# Minibinder variants against a putative TIGR02293 family antitoxin

The target is a putative toxin-antitoxin system antitoxin component, TIGR02293 family, from Bacteroidota.

Target sequence: MKSSYPSKENLDFVNDAPTMYYSGNAAIPLNDLTSIQKMQIIKNGISKSYLETLKKATSLDYDSLADALSVTRATLINKKGAQKFSDQISEKIVSLADLYSFGYEVFEDKENFNKWMFLPNQALGGLAPFDIIDNYYGKEEVRNLIGRIAYGVYS

Starting binder sequence: LTKKEERRLRRHRRVYKKFTESELKEALKDFAEEPESSFSEAQKAILEMARELYRRKRRERLARGE

In silico complex, binder last:
Amino acid sequence: MKSSYPSKENLDFVNDAPTMYYSGNAAIPLNDLTSIQKMQIIKNGISKSYLETLKKATSLDYDSLADALSVTRATLINKKGAQKFSDQISEKIVSLADLYSFGYEVFEDKENFNKWMFLPNQALGGLAPFDIIDNYYGKEEVRNLIGRIAYGVYS
Amino acid sequence: LTKKEERRLRRHRRVYKKFTESELKEALKDFAEEPESSFSEAQKAILEMARELYRRKRRERLARGE
Repeated sequence: MKSSYPSKENLDFVNDAPTMYYSGNAAIPLNDLTSIQKMQIIKNGISKSYLETLKKATSLDYDSLADALSVTRATLINKKGAQKFSDQISEKIVSLADLYSFGYEVFEDKENFNKWMFLPNQALGGLAPFDIIDNYYGKEEVRNLIGRIAYGVYS
Repeated sequence: LTKKEERRLRRHRRVYKKFTESELKEALKDFAEEPESSFSEAQKAILEMARELYRRKRRERLARGE
């Protein structure tokens, strides 16, 4: 059991659900992990296998992932299986997964959230949320939009 | 358009082709009367493409007698 005590650095994502992580016996969303836990995941390094699972869950192709992560397509494709990305690229992957984890939690419908990321949005001047997540400030703006949807439902 | 913007347009086209007529209509409702000069050429191209896809799906529906 990898998610049992003795080390925080051994957090494992749920098979086929890369936005969920085991915390003891419970699966919790990546978004609900602490910043220290996310930092340990990043320092352990993100595998190509994790990226492929994230690609499948988000329905993104490699060109879209490369754009969102601000890396080349070749950088993503040239890794295999258990091979790990650099700390910098791992951080970008976790940041993207974290945003999707929050979106999935709020929307309670992965397919609907995946579509929403590509809809033109008036609050973004007609850009889709996906068009602005290639940097920290864009991701924060999209996270704020998701949060407004969550609070608007529970007024 | 830059190469990045062309890639963005192609990506949105692939995504929007999977949308229903109703989803495209909903996405476009707030942009029917586009503000002057507030959008980049890439944004305008994406909206025009979405409108074309919406009209195509509408024509196909009407051709089926719906």

All structures and binding outcomes here are computed predictions, with no measured affinities behind them.

1. With the starting binder as the template, the first mutant has histidine in place of Phe19 and isoleucine in place of Phe31. Phe19, in a loop, lies against target Lys115 and Leu119, while Phe31, in helix 2, covers target Pro120, Gln122 and Gly126. Predicted binding is much weaker. No reliable complex emerges, so the new contacts are unknown. Both phenyl rings probably supply useful nonpolar surface, but the effects of the two changes cannot be separated.

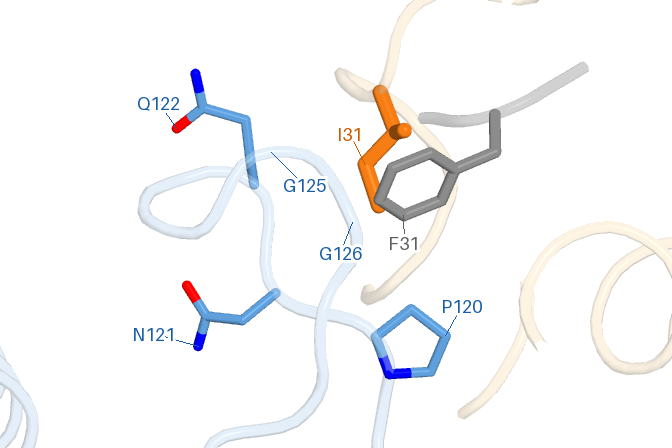
Isoleucine (orange) in place of Phe31 (gray), with target residues including Pro120, Gln122 and Gly126 in blue. Here and below, any dashes link polar atoms that lie close in one sampled model; the text follows the consensus of the predictions, so the two can differ.

2. Tyrosine goes in place of Glu23, a helix 2 residue that rests against target Lys115 and forms a salt bridge with it. The mutant ranks far worse and cannot be placed on the target with confidence. A likely reason is that a bulky, neutral ring cannot replace the carboxylate as a charge partner for the lysine.

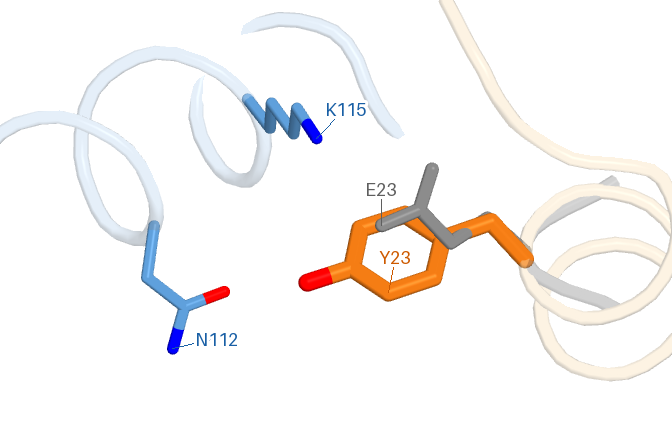
Tyrosine in place of Glu23, laid onto the template's pose beside target Asn112 and Lys115.

3. This mutant has lysine in place of Glu33, which sits in helix 2 without any lasting target contact. The result is a large predicted gain, and the mutant becomes the template. Lys33 lies against target Gln122, and its neighbours rearrange: binder Asp30 moves from target Gln122 to Pro120, binder Glu34 reaches target Gly125, and binder Phe31 leaves target Gln122 and Gly126. The benefit may come from the new contact, or from easing repulsion in an acidic stretch of the binder.

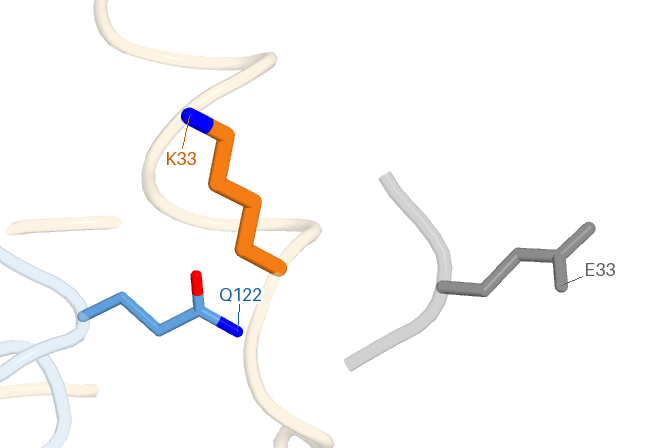
Lysine in place of Glu33 near target Gln122, with the earlier binder laid onto the new pose.

4. In helix 3, isoleucine stands in place of Gln43, which hydrogen bonds to the backbone of target Gly125 and touches target Leu127. Predicted binding is far weaker. Ile43 has no steady partner. A few contacts appear elsewhere, but binder Lys4 and Arg8 lose their salt bridges to target Asp134 and Asp131. Isoleucine's side chain cannot hydrogen bond, so the change probably removes an anchor that positions the binder.

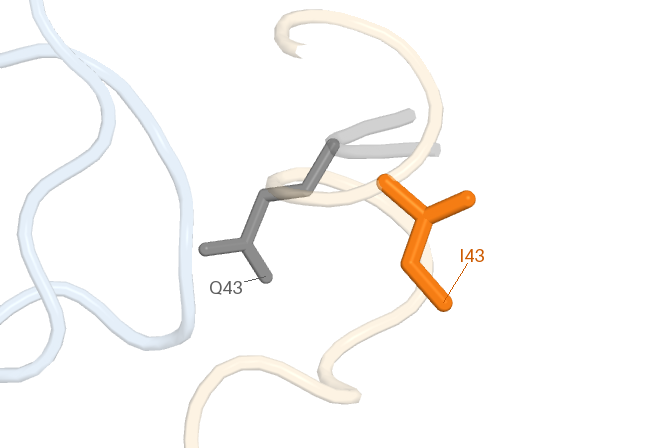
Isoleucine in place of Gln43, with the earlier binder laid onto the new pose and no target residue close enough to draw.

5. The change is leucine in place of Val15, a helix 1 residue that meets the ring of target Phe118. A large predicted loss follows, with no dependable bound structure. Both side chains are nonpolar, which points to shape as the problem: leucine reaches farther and may not fit beside the ring.

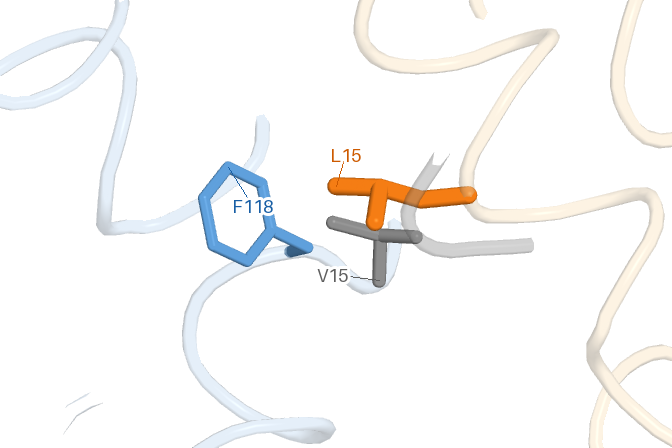
Leucine in place of Val15, next to target Phe118.

6. Phenylalanine in place of Tyr16 is paired with histidine in place of Glu23. Tyr16, in helix 1, leans on target Phe118 and hydrogen bonds to its backbone, and Glu23 pairs with target Lys115. The mutant ranks far worse, and its position on the target is uncertain. It lacks both the tyrosine hydroxyl and the negative charge, and either absence could be responsible.

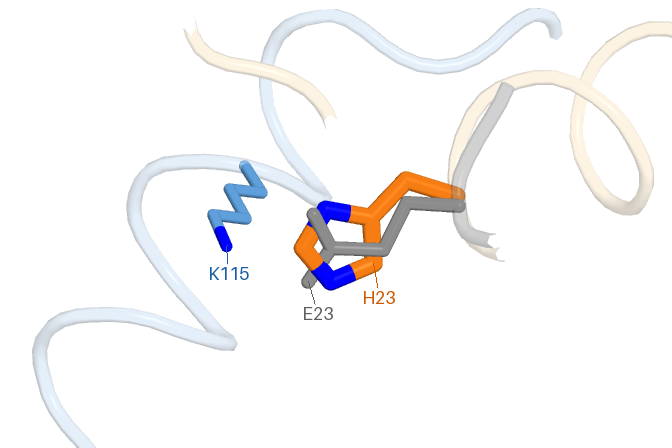
Histidine in place of Glu23, overlaid on the template's pose near target Lys115.

7. Alanine goes in place of Phe31, whose ring rests on target Pro120 in the template. Predicted binding is much weaker, and no convincing complex forms in the model. Aromatic rings pack well against proline, and a lone methyl group presumably leaves that surface uncovered.

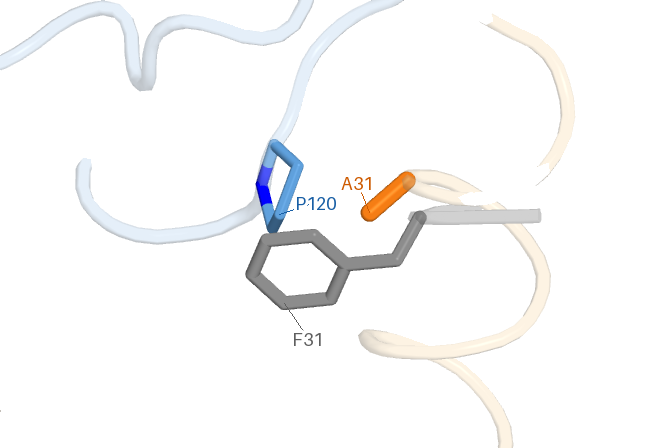
Alanine in place of Phe31, beside target Pro120.

8. This mutant carries phenylalanine in place of Ala27, a helix 2 residue that only grazes target Leu119 and Pro120. It ranks far worse. Phe27 presses on both residues and some contacts form elsewhere, but binder Asp30 leaves target Pro120, and binder Glu34 and Gln43 lose their contact and hydrogen bond, respectively, with target Gly125. The ring seems to act as a wedge, making its own contacts at the expense of others.

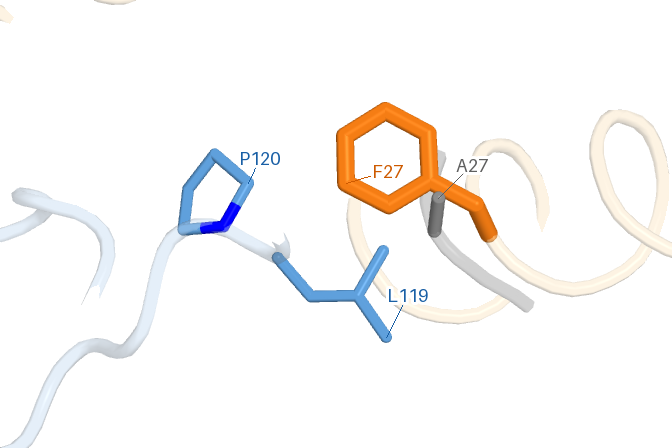
Phenylalanine in place of Ala27, with target Leu119 and Pro120.

9. Valine is put in place of Phe31, the aromatic partner of target Pro120. The predicted loss is large, and the binder has no trustworthy placement. Nonpolar character alone appears insufficient here, as valine is short and its branched side chain is also less suited to a helix.

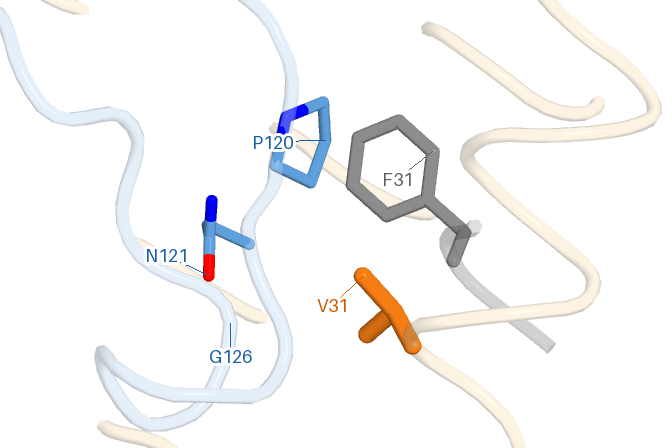
Valine in place of Phe31, near target Pro120, Asn121 and Gly126.

10. The changes are leucine in place of Tyr16 and asparagine in place of Phe31. The tyrosine holds target Phe118 through packing and a backbone hydrogen bond, and the phenylalanine sits on target Pro120. Predicted binding is far weaker, with a structure too uncertain to read contacts from. Removing aromatic rings from two parts of the interface is the likely cause, though the share of each is unknown.

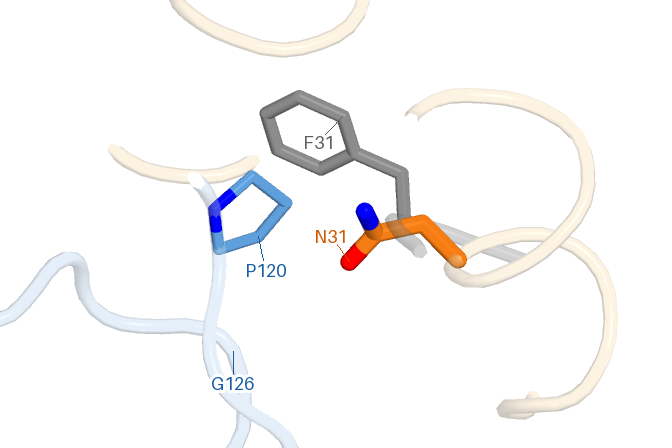
Asparagine in place of Phe31, laid onto the template's pose by target Pro120 and Gly126.

11. In helix 1, lysine goes in place of His12, which touches target Phe118 and hydrogen bonds to target Asp131. This mutant ranks far worse and yields no reliable bound arrangement. Lysine could in principle pair with the aspartate, but a flexible chain probably cannot match a compact ring that packs and hydrogen bonds at once.

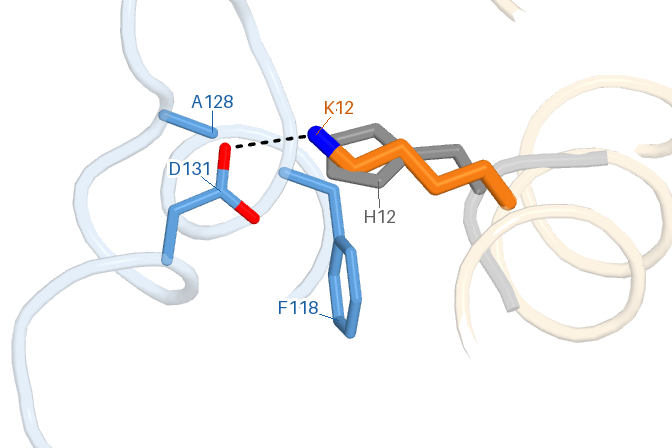
Lysine in place of His12, among target Phe118, Ala128 and Asp131.

12. Methionine in place of Arg8 comes with tryptophan in place of Phe19. Arg8, in helix 1, lies against target Asp131 in a salt bridge, and Phe19 contacts target Lys115 and Leu119. Predicted binding is stronger, and both changes enter the template. Met8 still touches target Asp131 without the charge pairing, and binder His12 now packs against that aspartate too. Trp19 keeps the old partners and adds target Phe118. Its larger ring plausibly fills this patch better, but neither change is tested alone.

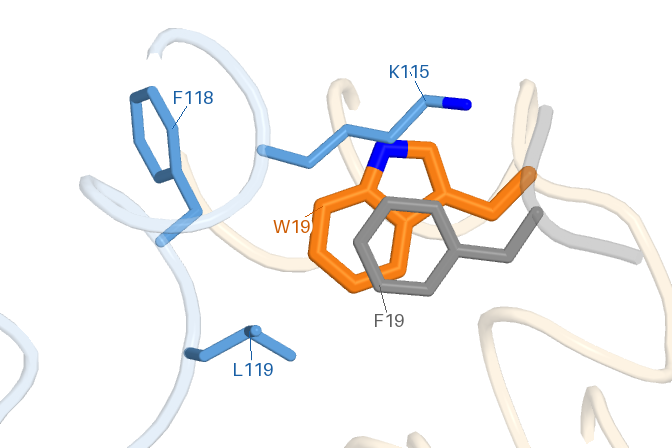
Tryptophan in place of Phe19, with target Lys115, Phe118 and Leu119.

13. Proline stands in place of Glu26, a helix 2 residue that just brushes target Leu119. The outcome is a large predicted loss. Pro26 keeps the same faint contact, while target Leu127 exchanges binder Gln43 for Met8. These small shifts explain little. More likely proline, which has no backbone amide hydrogen, distorts the helix carrying binder Glu23 and Phe31.

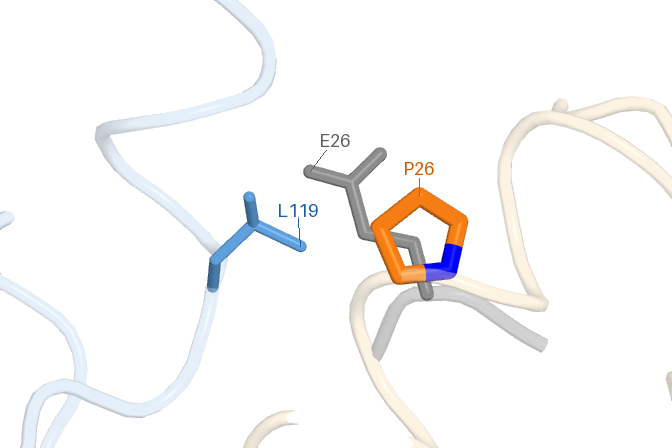
Proline in place of Glu26, near target Leu119.

14. This mutant has valine in place of Phe31 and leucine in place of Phe39. Phe31 lies on target Pro120, and Phe39, in a loop, skims target Gly125 and Gly126. It ranks worse. Val31 still reaches target Pro120, but Leu39 has no stable contact. Binder Gln43 gains a hydrogen bond to the backbone of target Gly126, while binder Lys4 and Asp30 part from target Asp134 and Pro120. Smaller side chains probably cover this target loop less well. The setback is milder than in mutant 9, perhaps because the newer template holds better elsewhere.

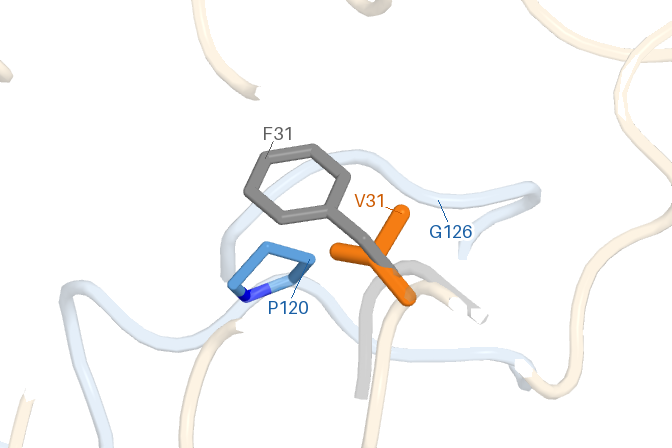
Valine in place of Phe31, with target Pro120 and Gly126.

15. Helix 2 receives phenylalanine in place of Asp30 and serine in place of Lys33. In the template, Asp30 meets target Pro120 and Lys33 lightly touches target Gln122. Predicted binding is weaker. Neither new residue keeps a target contact, although binder Glu34 gains a hydrogen bond to target Gln122, and target Leu127 again trades binder Gln43 for Met8. Given mutant 3, losing the lysine is a plausible cause, but the phenylalanine may also contribute.

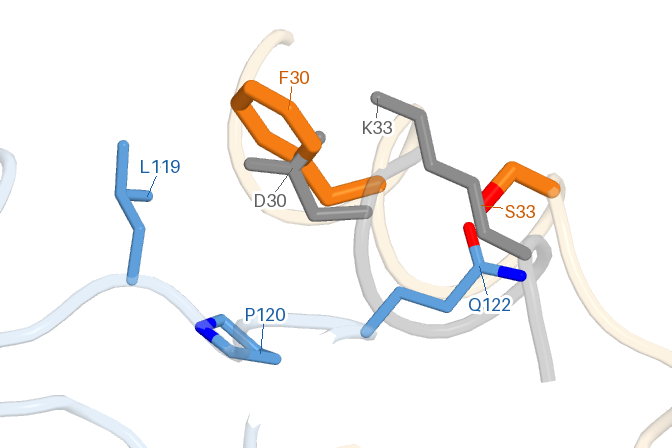
Phenylalanine in place of Asp30 and serine in place of Lys33, near target Leu119, Pro120 and Gln122.

16. Lysine in place of Arg14 is combined with serine in place of Phe39. Arg14, in helix 1, forms a salt bridge with target Asp61 and touches target Asp63, while Phe39 has only marginal contact with target Gly125 and Gly126. The mutant ranks far worse, and no bound structure can be trusted. Lysine keeps the charge but lacks arginine's reach and broad hydrogen-bonding head, and serine removes a ring that may support the binder's loop. Either could matter.

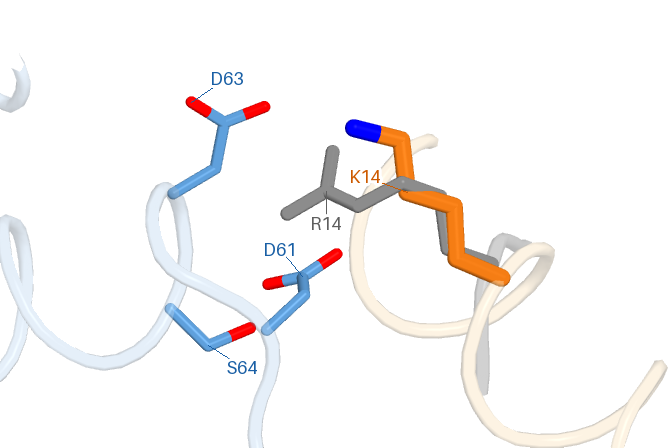
Lysine in place of Arg14, beside target Asp61, Asp63 and Ser64.

17. Tyrosine goes in place of Asp30, which lies against target Pro120. Predicted binding is about the same, so the template is kept. Tyr30 touches both target Leu119 and Pro120, while binder Gln43 gains a hydrogen bond to the backbone of target Gly126 and loses contact with target Leu127. The position seems to have room for a ring, with gains and losses roughly cancelling.

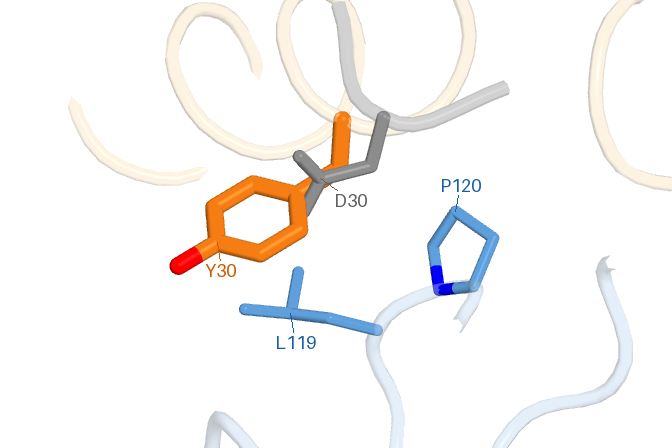
Tyrosine in place of Asp30, with target Leu119 and Pro120.

18. The change is glutamine in place of Asp30, the same neighbour of target Pro120. It brings a predicted gain and is carried into the template. Gln30 touches the same proline and nothing shifts elsewhere, so the contacts do not explain the result. Glutamine favors helices more than aspartate does and may steady helix 2. Removing the charge is unlikely to be the whole reason, since tyrosine does that too.

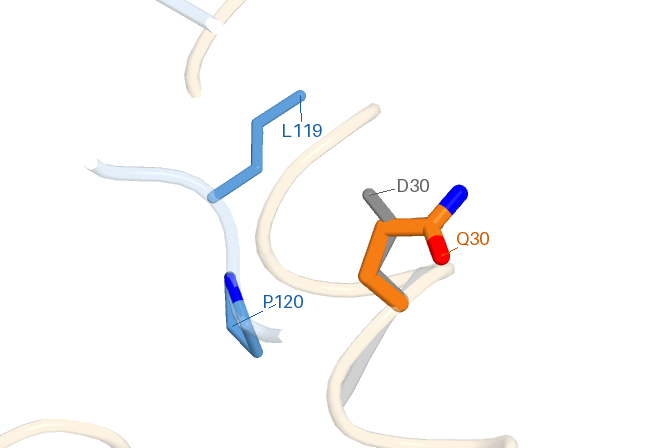
Glutamine in place of Asp30, with target Leu119 and Pro120.

19. Valine stands in place of Ala27, which sits at the edge of contact with target Leu119 and Pro120. The ranking is essentially unchanged, and the template keeps alanine. Val27 settles against target Pro120. Together with mutant 8, this suggests a gap that accepts a small increase in size but not a phenyl ring.

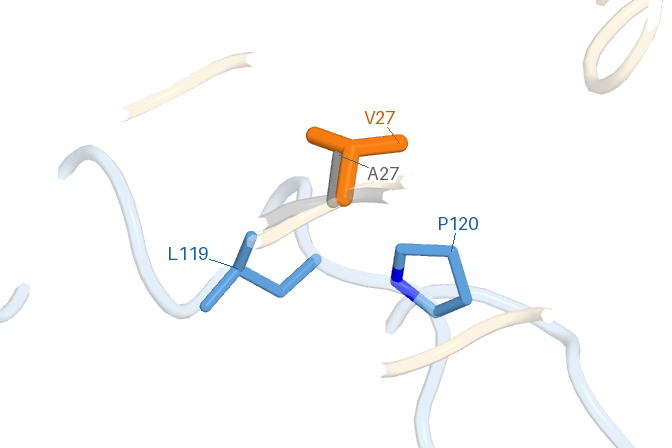
Valine in place of Ala27, beside target Leu119 and Pro120.

The best design overall is mutant 18, which ranks far better than the start and has a confidently predicted interface. It carries methionine in place of Arg8, tryptophan in place of Phe19, glutamine in place of Asp30 and lysine in place of Glu33.

Final binder sequence: LTKKEERMLRRHRRVYKKWTESELKEALKQFAKEPESSFSEAQKAILEMARELYRRKRRERLARGE

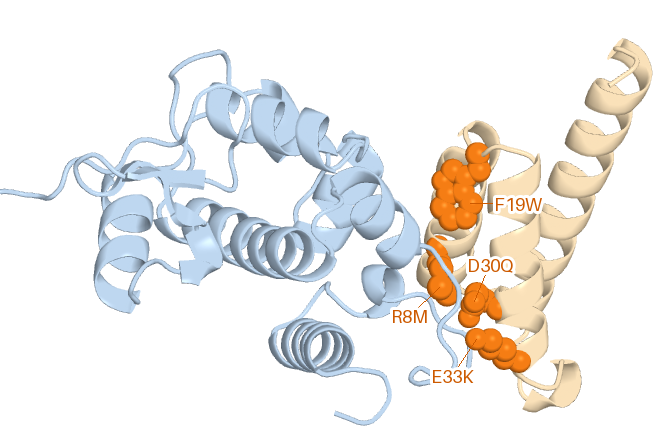
The whole final complex, with the target in pale blue, the binder in pale orange and the side chains that differ from the start as orange spheres.

The predictions favor a binder that fits closely around target Phe118, Leu119 and Pro120. On the binder, that means histidine at 12, a compact valine at 15, and aromatic rings at 16, 19 and 31. Tryptophan at 19 is favored together with methionine at 8, and the case for tyrosine at 16 rests on its contacts and on paired changes.

Around this core, the favored designs keep matched polar groups. Binder Glu23 pairs with target Lys115, and binder Gln43 hydrogen bonds to the backbone of target Gly125. Binder Lys4, Arg7, Arg11 and Arg14 offer positive charge to target Asp61, Asp67, Asp131 and Asp134, although none of these basic residues is changed alone. Along binder helix 2, the predictions prefer a small residue at 27, glutamine at 30 and lysine at 33. They disfavor proline within that helix, extra length at 15, a large ring at 27, a smaller side chain at 31, and giving up the polar groups at 23 or 43.